Student: The target is a bacterial peroxiredoxin, and the binder is a nanobody.
Target sequence: MKKTLGIYVTSDRHLEQLMLLCKAARKKDVAVKVFFTHEGTRLCTDLQLKELAGMVDVALCKVGFESLKLDESESVLDSKAYSSQSWHAEMIYDCDRYLTF
Starting nanobody sequence: QVQLVESGGGSVQAGGSLRLSCAASGNTSGIFIMGWFRQGPGKEREGVASIFIEYGDTYYTDSVKGRFTISQDNAKNTIYLQMNSLKPEDTAMYFCAGLFPEGVVEGAAEYYKYWGRGTQVTVSS

Co-folded model of the target and the binder:
């Protein structure tokens, strides 16, 4: 049975660790969902997130994004990555295990 | 181990109110998120409301915004769902879920998901 890992990214200080973990999970055919919230939404301007979005399912908290006064034009992510409550509910429902950074 | 127990369900006329509770017991330290899900007759389950326990942020599905309020009492490891202006479409089994810590993996805190057994809410027209 295929497992799905959920990752909440609440800080902007662990991007390298996040990337390594996601790569390892994908090599083992573990599906991954990553939700950026709070300070983690600052990472949306980091070019490494493009590689991540091509590797795993990613979304970010729209409220957190707006509270940091970030402009969508500064983000490396597609506008569809700005999540709704329904995307977050699917993450809570569908994943088997969860990590936070 | 964590156990989640919902209470407060019942039958009510449209326009009425109910308050659901979900109490967590067992190894409950460090709760990350708790929330409410529901499944109506013949429907897929949907998220209703959630709260990030430490941060206090709350999230609601569009159909309940303005009518439902999620809240917490951390001293009792309990969340609540105040449901006002109830509609027949709100009829469903309501489930509590929460993410509770259970170790560290690769330097990140690891959480496991727990579900309650559900409490029935029935809204008659």
Every structure and outcome discussed here is a model's prediction, not a laboratory measurement. Residues are numbered straight along each chain. The first variant carries four substitutions: Phe32 to Met and Ile33 to Pro in CDR1, Phe52 to Tyr in CDR2, and Lys113 to Arg in CDR3. What happens?

Tutor: It ranks far worse, so the starting design remains the working design. There, Phe32 packs against the target's Tyr8, Thr10 and Thr100, Ile33 against Tyr8, and Phe52 against Tyr8, His38 and His88. Lys113 hydrogen-bonds to the backbone of target Ile92, Tyr93 and Cys95. For the variant, the model finds no placement it trusts, so there are no new contacts to read. Proline's rigidity may contribute, but four changes together leave the blame open.

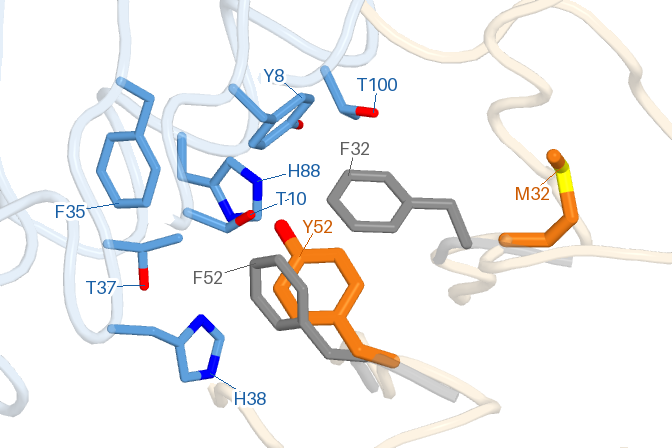
Phe32 to Met and Phe52 to Tyr, laid onto the earlier design's pose, with the old side chains gray, the new ones orange and target residues including Tyr8, Thr10, His38 and His88 blue. Throughout, dashed lines are the polar contacts of just the one model drawn; the description keeps to bonds found in a majority of the models.

Student: Next come two CDR2 substitutions, Ser50 to Asp and Tyr59 to Asn. Do they help?

Tutor: Predicted affinity is much lower, and the working design stands. Its Ser50 hydrogen-bonds to target Gln85, while Tyr59 packs on Cys61 and Gln85. The variant again has no reliable pose. Asp brings a negative charge and Asn gives up an aromatic ring; either might hurt, and the pair doesn't separate them.

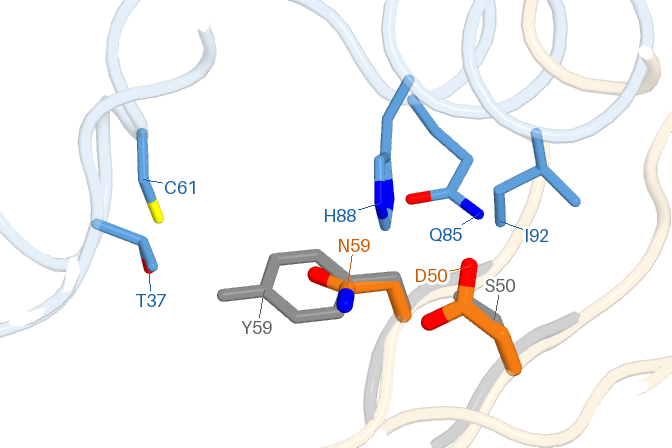
Ser50 to Asp and Tyr59 to Asn, laid onto the earlier design's pose, near target Cys61, Gln85 and His88.

Student: What about Tyr111 to Leu with Lys113 to Arg, both in CDR3?

Tutor: This variant ranks better and becomes the working design, with both substitutions carried forward. Leu111 keeps the backbone hydrogen bonding with target Tyr98 and the packing on Tyr98 and Thr100, and adds packing on the target's Leu99. Arg113 keeps its predecessor's contacts and adds a hydrogen bond to Tyr98. Elsewhere, Phe52 now also packs on Thr37. A greasy side chain at 111 and a longer reach for hydrogen bonds at 113 plausibly both help, but the credit is shared.

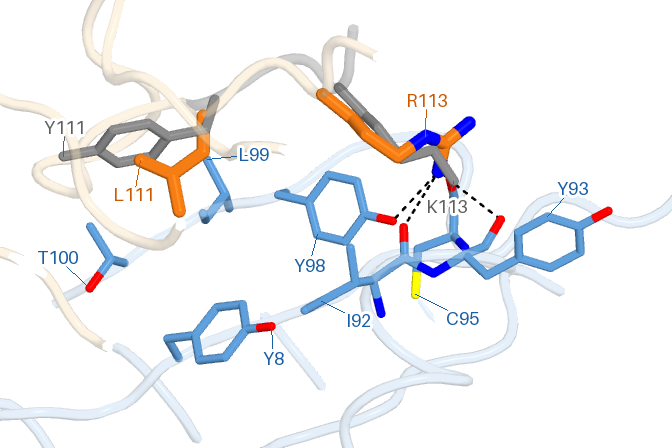
Tyr111 to Leu and Lys113 to Arg, near target Ile92, Tyr98, Leu99 and Thr100.

Student: Now Ile33 to Leu in CDR1 and Glu106 to Met in CDR3?

Tutor: The modelled interaction gets far weaker, and neither change is kept. Ile33 only grazes target Tyr8, His88 and Ile92, and Glu106 has no steady contact at all. With no dependable pose for the variant, the contacts don't explain so large a drop.

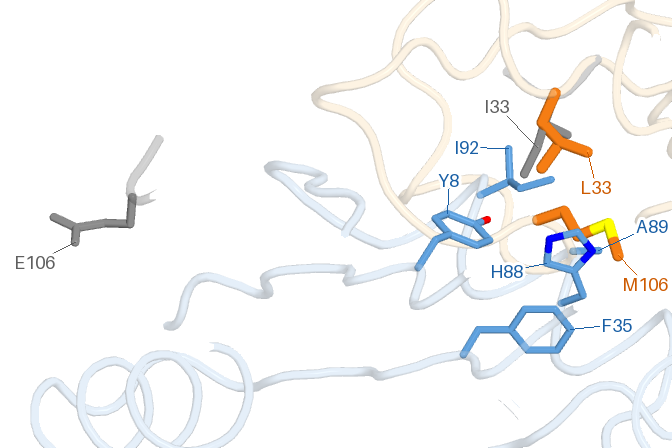
Ile33 to Leu and Glu106 to Met, laid onto the earlier design's pose, near target Tyr8, His88 and Ile92.

Student: Suppose both Ser50 and Phe52, in CDR2, become Leu.

Tutor: That is predicted to diminish binding sharply, so the working design is unchanged. Ser50 now hydrogen-bonds to target His88, and Phe52 packs on Tyr8, Phe35, Thr37, His38 and His88. The model can't place the variant confidently. Leucine's side chain can neither hydrogen-bond nor offer an aromatic ring, which may be why the pair fares badly.

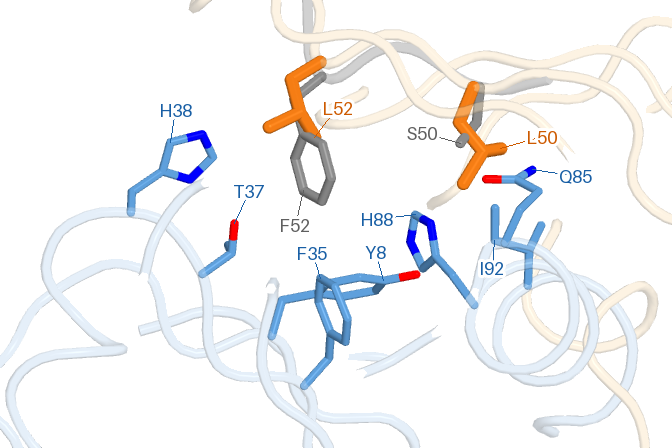
Ser50 to Leu and Phe52 to Leu, laid onto the earlier design's pose, near target Tyr8, Thr37, His38 and His88.

Student: The next variant has Ser50 to Ala, Phe52 to Thr and Tyr59 to His in CDR2, plus Leu111 to Ile in CDR3.

Tutor: It ranks far worse and is dropped. At stake are the Ser50 hydrogen bond to target His88, the broad packing of Phe52, Tyr59's packing on Cys61 and Gln85, and Leu111's contacts with Tyr98, Leu99 and Thr100. No trustworthy pose shows which survive. Thr is much smaller and more polar than Phe, a likely handicap at 52, though not one isolated here.

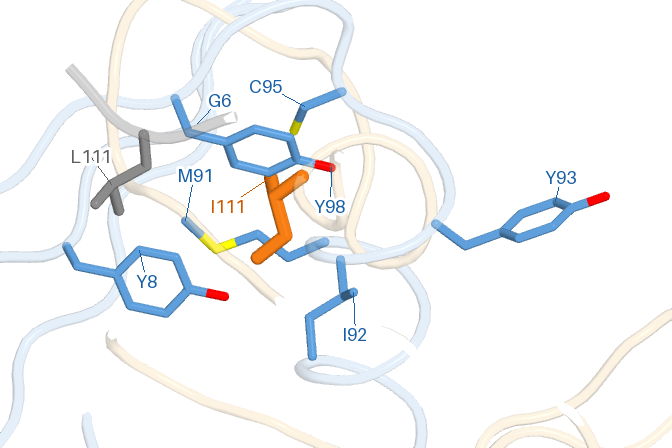
Leu111 to Ile, laid onto the earlier design's pose, near target Tyr8, Ile92 and Tyr98.

Student: And Phe32 to Tyr, Ser50 to Glu, Leu99 to Thr and Arg113 to Lys?

Tutor: Predicted binding is greatly reduced; the working design holds. Phe32 packs on target Tyr8, Thr10 and Thr100, and the binder's Leu99, in CDR3, packs on Tyr8 and Tyr98. Ser50 and Arg113 supply hydrogen bonds. The variant's pose is too uncertain to compare. Lys113 was already present in the starting design, so the other three look likelier to matter, perhaps through the charge at 50 or the lost greasy bulk at 99.

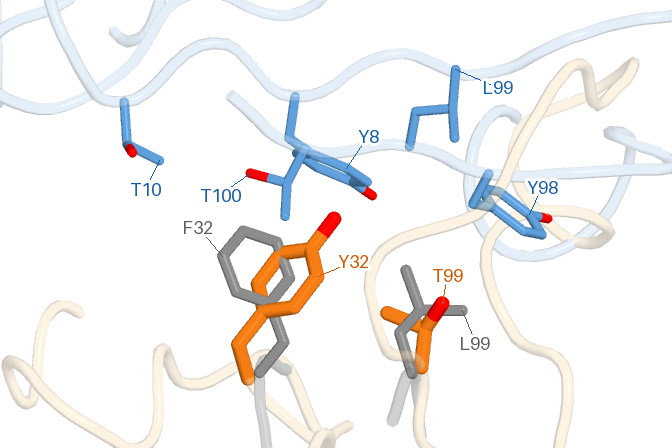
Phe32 to Tyr and Leu99 to Thr, laid onto the earlier design's pose, near target Tyr8, Thr10, Tyr98 and Thr100.

Student: Then Ile33 to Leu, Phe52 to Met, Asp57 to Leu in CDR2, and Leu111 back to Tyr?

Tutor: This one ranks far worse too, and nothing is carried forward. Asp57 hydrogen-bonds to target His38 and packs on it; Leu can't make that bond with its side chain, a plausible cost. Phe52's aromatic packing is also given up. Without a confident pose, the four effects can't be told apart.

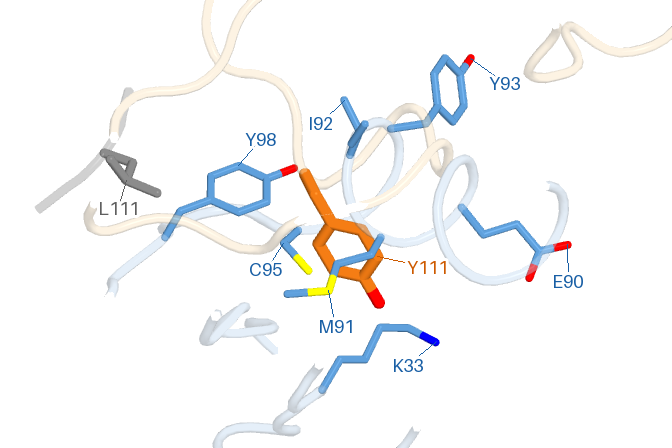
Leu111 to Tyr, laid onto the earlier design's pose, near target Ile92, Tyr93 and Tyr98.

Student: How about Ser50 to Met, Leu99 to Phe, Ala108 to Gln and Ala109 to His?

Tutor: Predicted affinity falls a long way, so the working design stays. In CDR3, Ala108 packs on the target's Leu99 and Phe101, and Ala109 makes backbone hydrogen bonds with Thr100. The model offers no firm pose for the variant. Larger, polar Gln may suit the greasy spot at 108 poorly, but any of the four could be responsible.

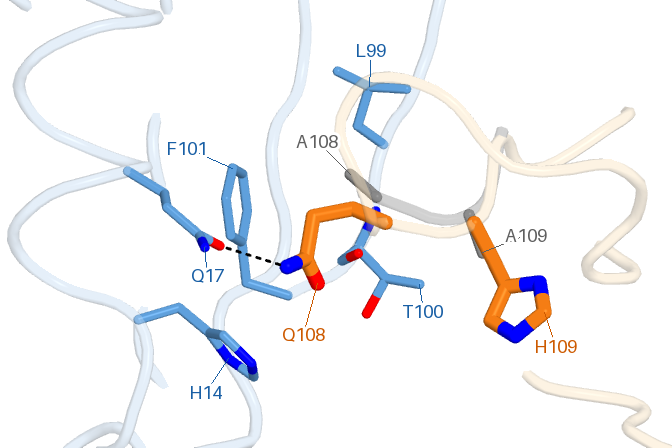
Ala108 to Gln and Ala109 to His, near target Leu99, Thr100 and Phe101.

Student: Try Asp57 to Asn with Val105 to Thr, the latter in CDR3.

Tutor: The variant ranks far worse and is set aside. Asp57 bonds to and packs on target His38, while Val105 packs on Leu99. Asn removes the negative charge and Thr is more polar than Val, yet both are modest changes. With no settled pose, the contacts don't account for the size of the loss.

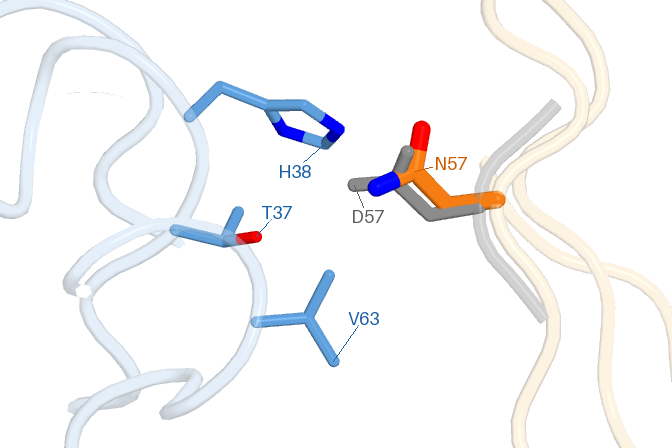
Asp57 to Asn, laid onto the earlier design's pose, near target Thr37, His38 and Val63.

Student: Next, Tyr55 to Met in CDR2 and Glu110 to Thr in CDR3?

Tutor: Binding is predicted to weaken severely, and the working design is kept. Tyr55 packs on target Thr10 and His38; Glu110 packs on Leu99. No reliable pose emerges for the variant. Met's lack of an aromatic ring may matter beside His38, but Glu110 changed as well.

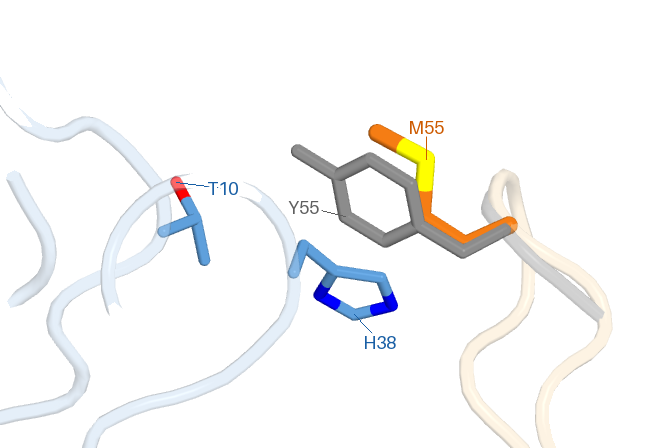
Tyr55 to Met, laid onto the earlier design's pose, near target Thr10 and His38.

Student: Phe32 to Trp, together with Val105 to Leu?

Tutor: Far worse in the ranking, so neither is adopted. Phe32 sits against target Tyr8, Thr10 and Thr100, and Val105 against Leu99. Both replacements are greasy but bigger, so crowding is a reasonable guess. The unsettled pose can't confirm it.

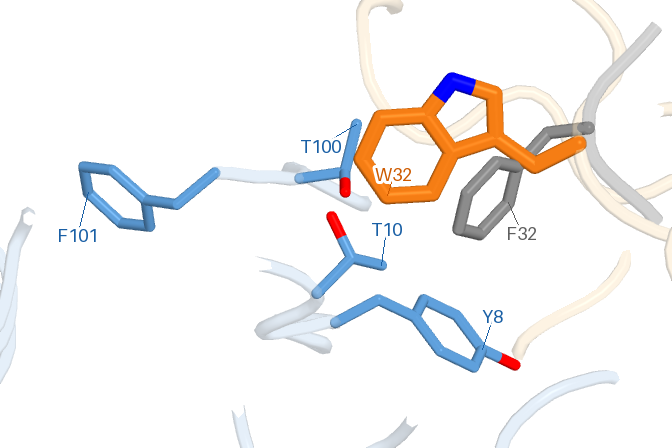
Phe32 to Trp, laid onto the earlier design's pose, near target Tyr8, Thr10 and Thr100.

Student: Now Phe52 to Met and Glu54 to Val in CDR2, with Leu111 to Tyr and Tyr112 to His in CDR3.

Tutor: It ranks worse, though not drastically, and the working design remains. This time the contacts are readable. Met52 keeps only Thr37 of Phe52's five packing partners. Tyr111 retains the backbone hydrogen bonding with target Tyr98 but packs only on Thr100. Tyr59 loses Cys61, His112 merely brushes Arg97, and position 54 has no steady contact either way. The lost packing at 52 and 111 probably explains much of the drop.

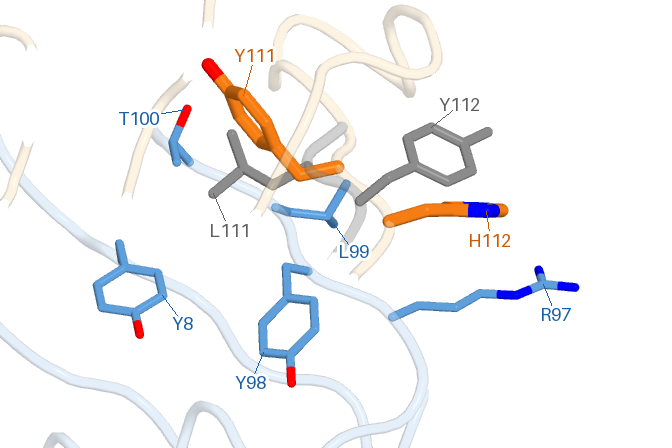
Leu111 to Tyr and Tyr112 to His, near target Arg97, Tyr98, Leu99 and Thr100.

Student: What if Ile33 to Leu is paired with Pro101 to Arg in CDR3?

Tutor: Predicted binding is improved, and both substitutions enter the working design. Leu33 packs properly on target Tyr8 and Ile92, where Ile33 only grazed them. Arg101 lightly touches Thr100, and Phe52 gives up His38. Better greasy packing at 33 may help, but Leu33 also appeared in two failed combinations, so it isn't a guaranteed gain.

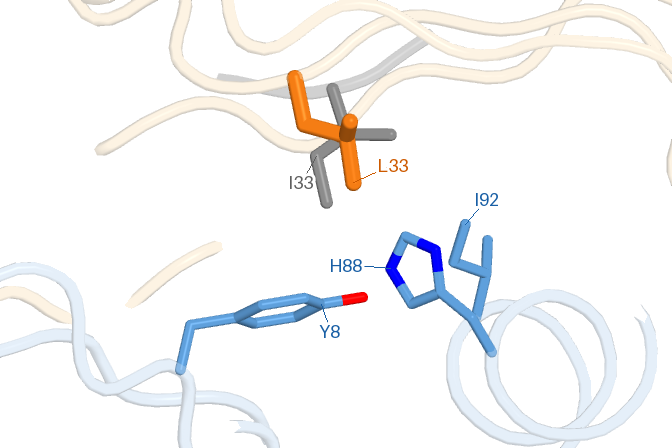
Ile33 to Leu, near target Tyr8, His88 and Ile92.

Student: Then Ser50 to Tyr, Tyr59 to Ser, Arg101 to Gln and Arg113 to Leu?

Tutor: Predicted binding is essentially unchanged, so the working design stays. Tyr50 packs on target Gln85 and His88, which Ser50 barely reached. Against that, Leu113 loses every hydrogen bond Arg113 made, keeping only packing on Ile92 and Tyr98. Ser59 just skims Gln85, and Gln101 has no steady contact. The gain at 50 may offset the loss at 113.

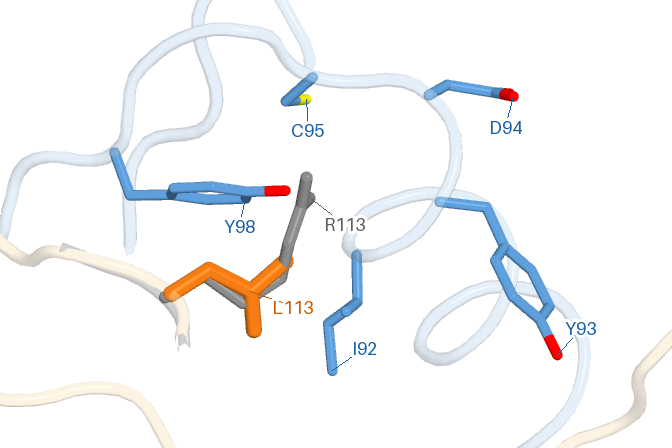
Arg113 to Leu, near target Ile92, Tyr93, Cys95 and Tyr98.

Student: And Tyr55 to Phe with Leu99 to Thr?

Tutor: The modelled interaction becomes far weaker, and neither is retained. Tyr55 now hydrogen-bonds to target Thr10 besides packing on Thr10 and His38; Phe lacks the hydroxyl. The binder's Leu99 packs on Tyr8 and Tyr98, and Thr offers less greasy surface. Either loss could matter, and the variant has no confident pose to decide between them.

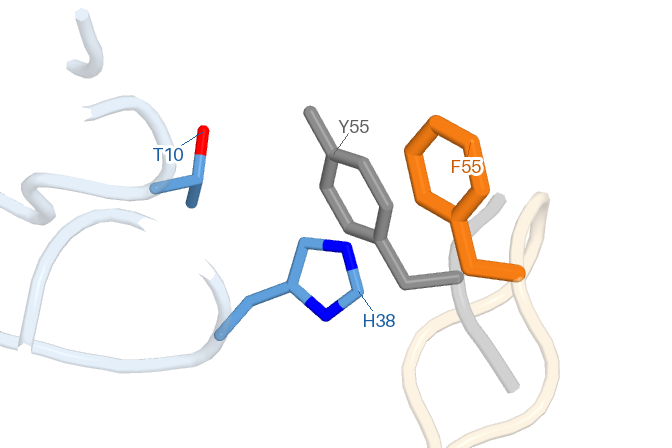
Tyr55 to Phe, laid onto the earlier design's pose, near target Thr10 and His38.

Student: Consider Asp57 to Asn plus Leu111 to Phe.

Tutor: This ranks far worse, leaving the working design in place. Asn57 loses the hydrogen bond to target His38 and only skims Thr37 and Cys61. Phe111 keeps its backbone hydrogen bonding with Tyr98, but packs on Thr100 alone, where Leu111 also covered Tyr8, Tyr98 and Leu99. Both losses fit the result; their shares are unknown.

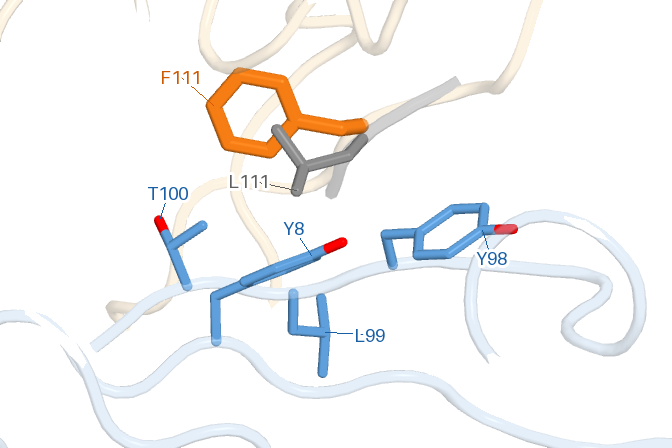
Leu111 to Phe, near target Tyr8, Tyr98, Leu99 and Thr100.

Student: Does Asp57 to Thr, with Glu110 to Leu, change anything?

Tutor: Hardly: it ranks about the same, and the working design is retained. Thr57 preserves the hydrogen bond to target His38. Leu110 keeps the packing on Leu99 but loses Glu110's salt bridge with Arg97. The surviving contacts may be enough to hold the prediction level.

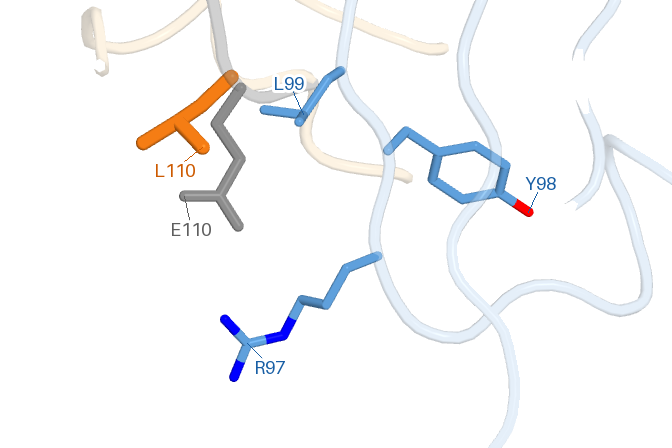
Glu110 to Leu, near target Arg97, Tyr98 and Leu99.

Student: Next, Glu54 to Arg, Asp57 to Tyr and Tyr59 to Asp in CDR2, with Ala109 to Glu in CDR3?

Tutor: It ranks better, and all four substitutions are carried forward. Tyr57 keeps the hydrogen bond to target His38 and adds packing on His38, Cys61, Val63 and Gly64. Asp59 exchanges Tyr59's packing on Cys61 for packing on Gln85. Glu109 keeps the backbone hydrogen bonding with Thr100, and Arg54 has no steady contact. The broad new surface at 57 is the likeliest source of the gain, though it isn't isolated.

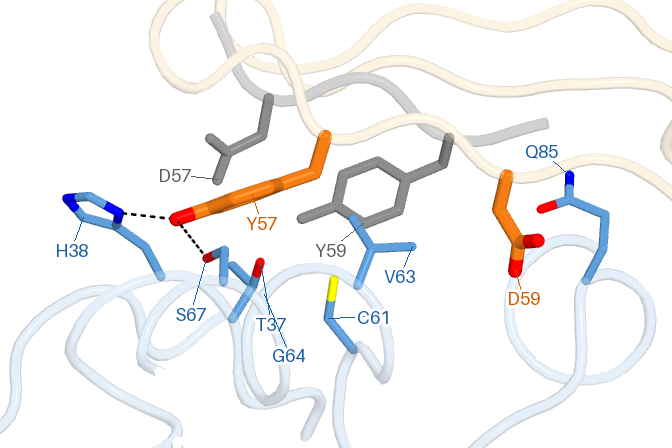
Asp57 to Tyr and Tyr59 to Asp, near target His38, Cys61, Val63, Gly64 and Gln85.

Student: So which design is best overall?

Tutor: That last variant, which ranks far better than the starting design.
Final nanobody sequence: QVQLVESGGGSVQAGGSLRLSCAASGNTSGIFLMGWFRQGPGKEREGVASIFIRYGYTDYTDSVKGRFTISQDNAKNTIYLQMNSLKPEDTAMYFCAGLFREGVVEGAEELYRYWGRGTQVTVSS

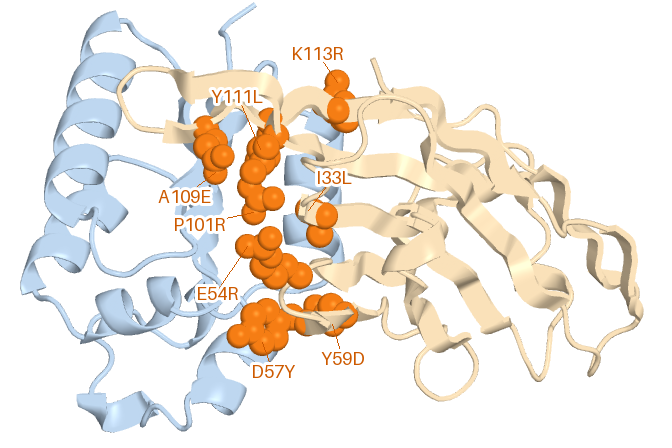
The whole final complex, with the target pale blue, the binder pale orange and the side chains that differ from the start shown as orange spheres.

Student: What does this target want from a binder?

Tutor: The predictions favor a greasy, partly aromatic surface with well-placed hydrogen bonds. Phe52 and Phe32 cover the area around target Tyr8; every replacement tried at either came in a losing combination. Leu33 and the binder's Leu99 add greasy packing there. Keep Tyr55 for its ring and hydroxyl, and at 57 choose a side chain that holds His38: Tyr also packs widely, and Thr serves, while Asn and Leu appear only in losing variants.

Along the target's strand from Arg97 to Phe101, Leu suits 111 better than Tyr, Phe or Ile appear to, and small Ala108 fits beside Leu99 and Phe101. Position 109 works through its backbone, so Glu is accepted there. Arg113 supplies useful hydrogen bonds, although Leu was tolerated alongside Tyr50. The salt bridge from Glu110 looks helpful but dispensable.

Position 59 is forgiving, since Ser and Asp both appear in variants that held up. At 50, keep Ser or consider Tyr; acidic or purely greasy replacements are best avoided. Most of these lessons come from combined substitutions, so treat them as leanings rather than rules.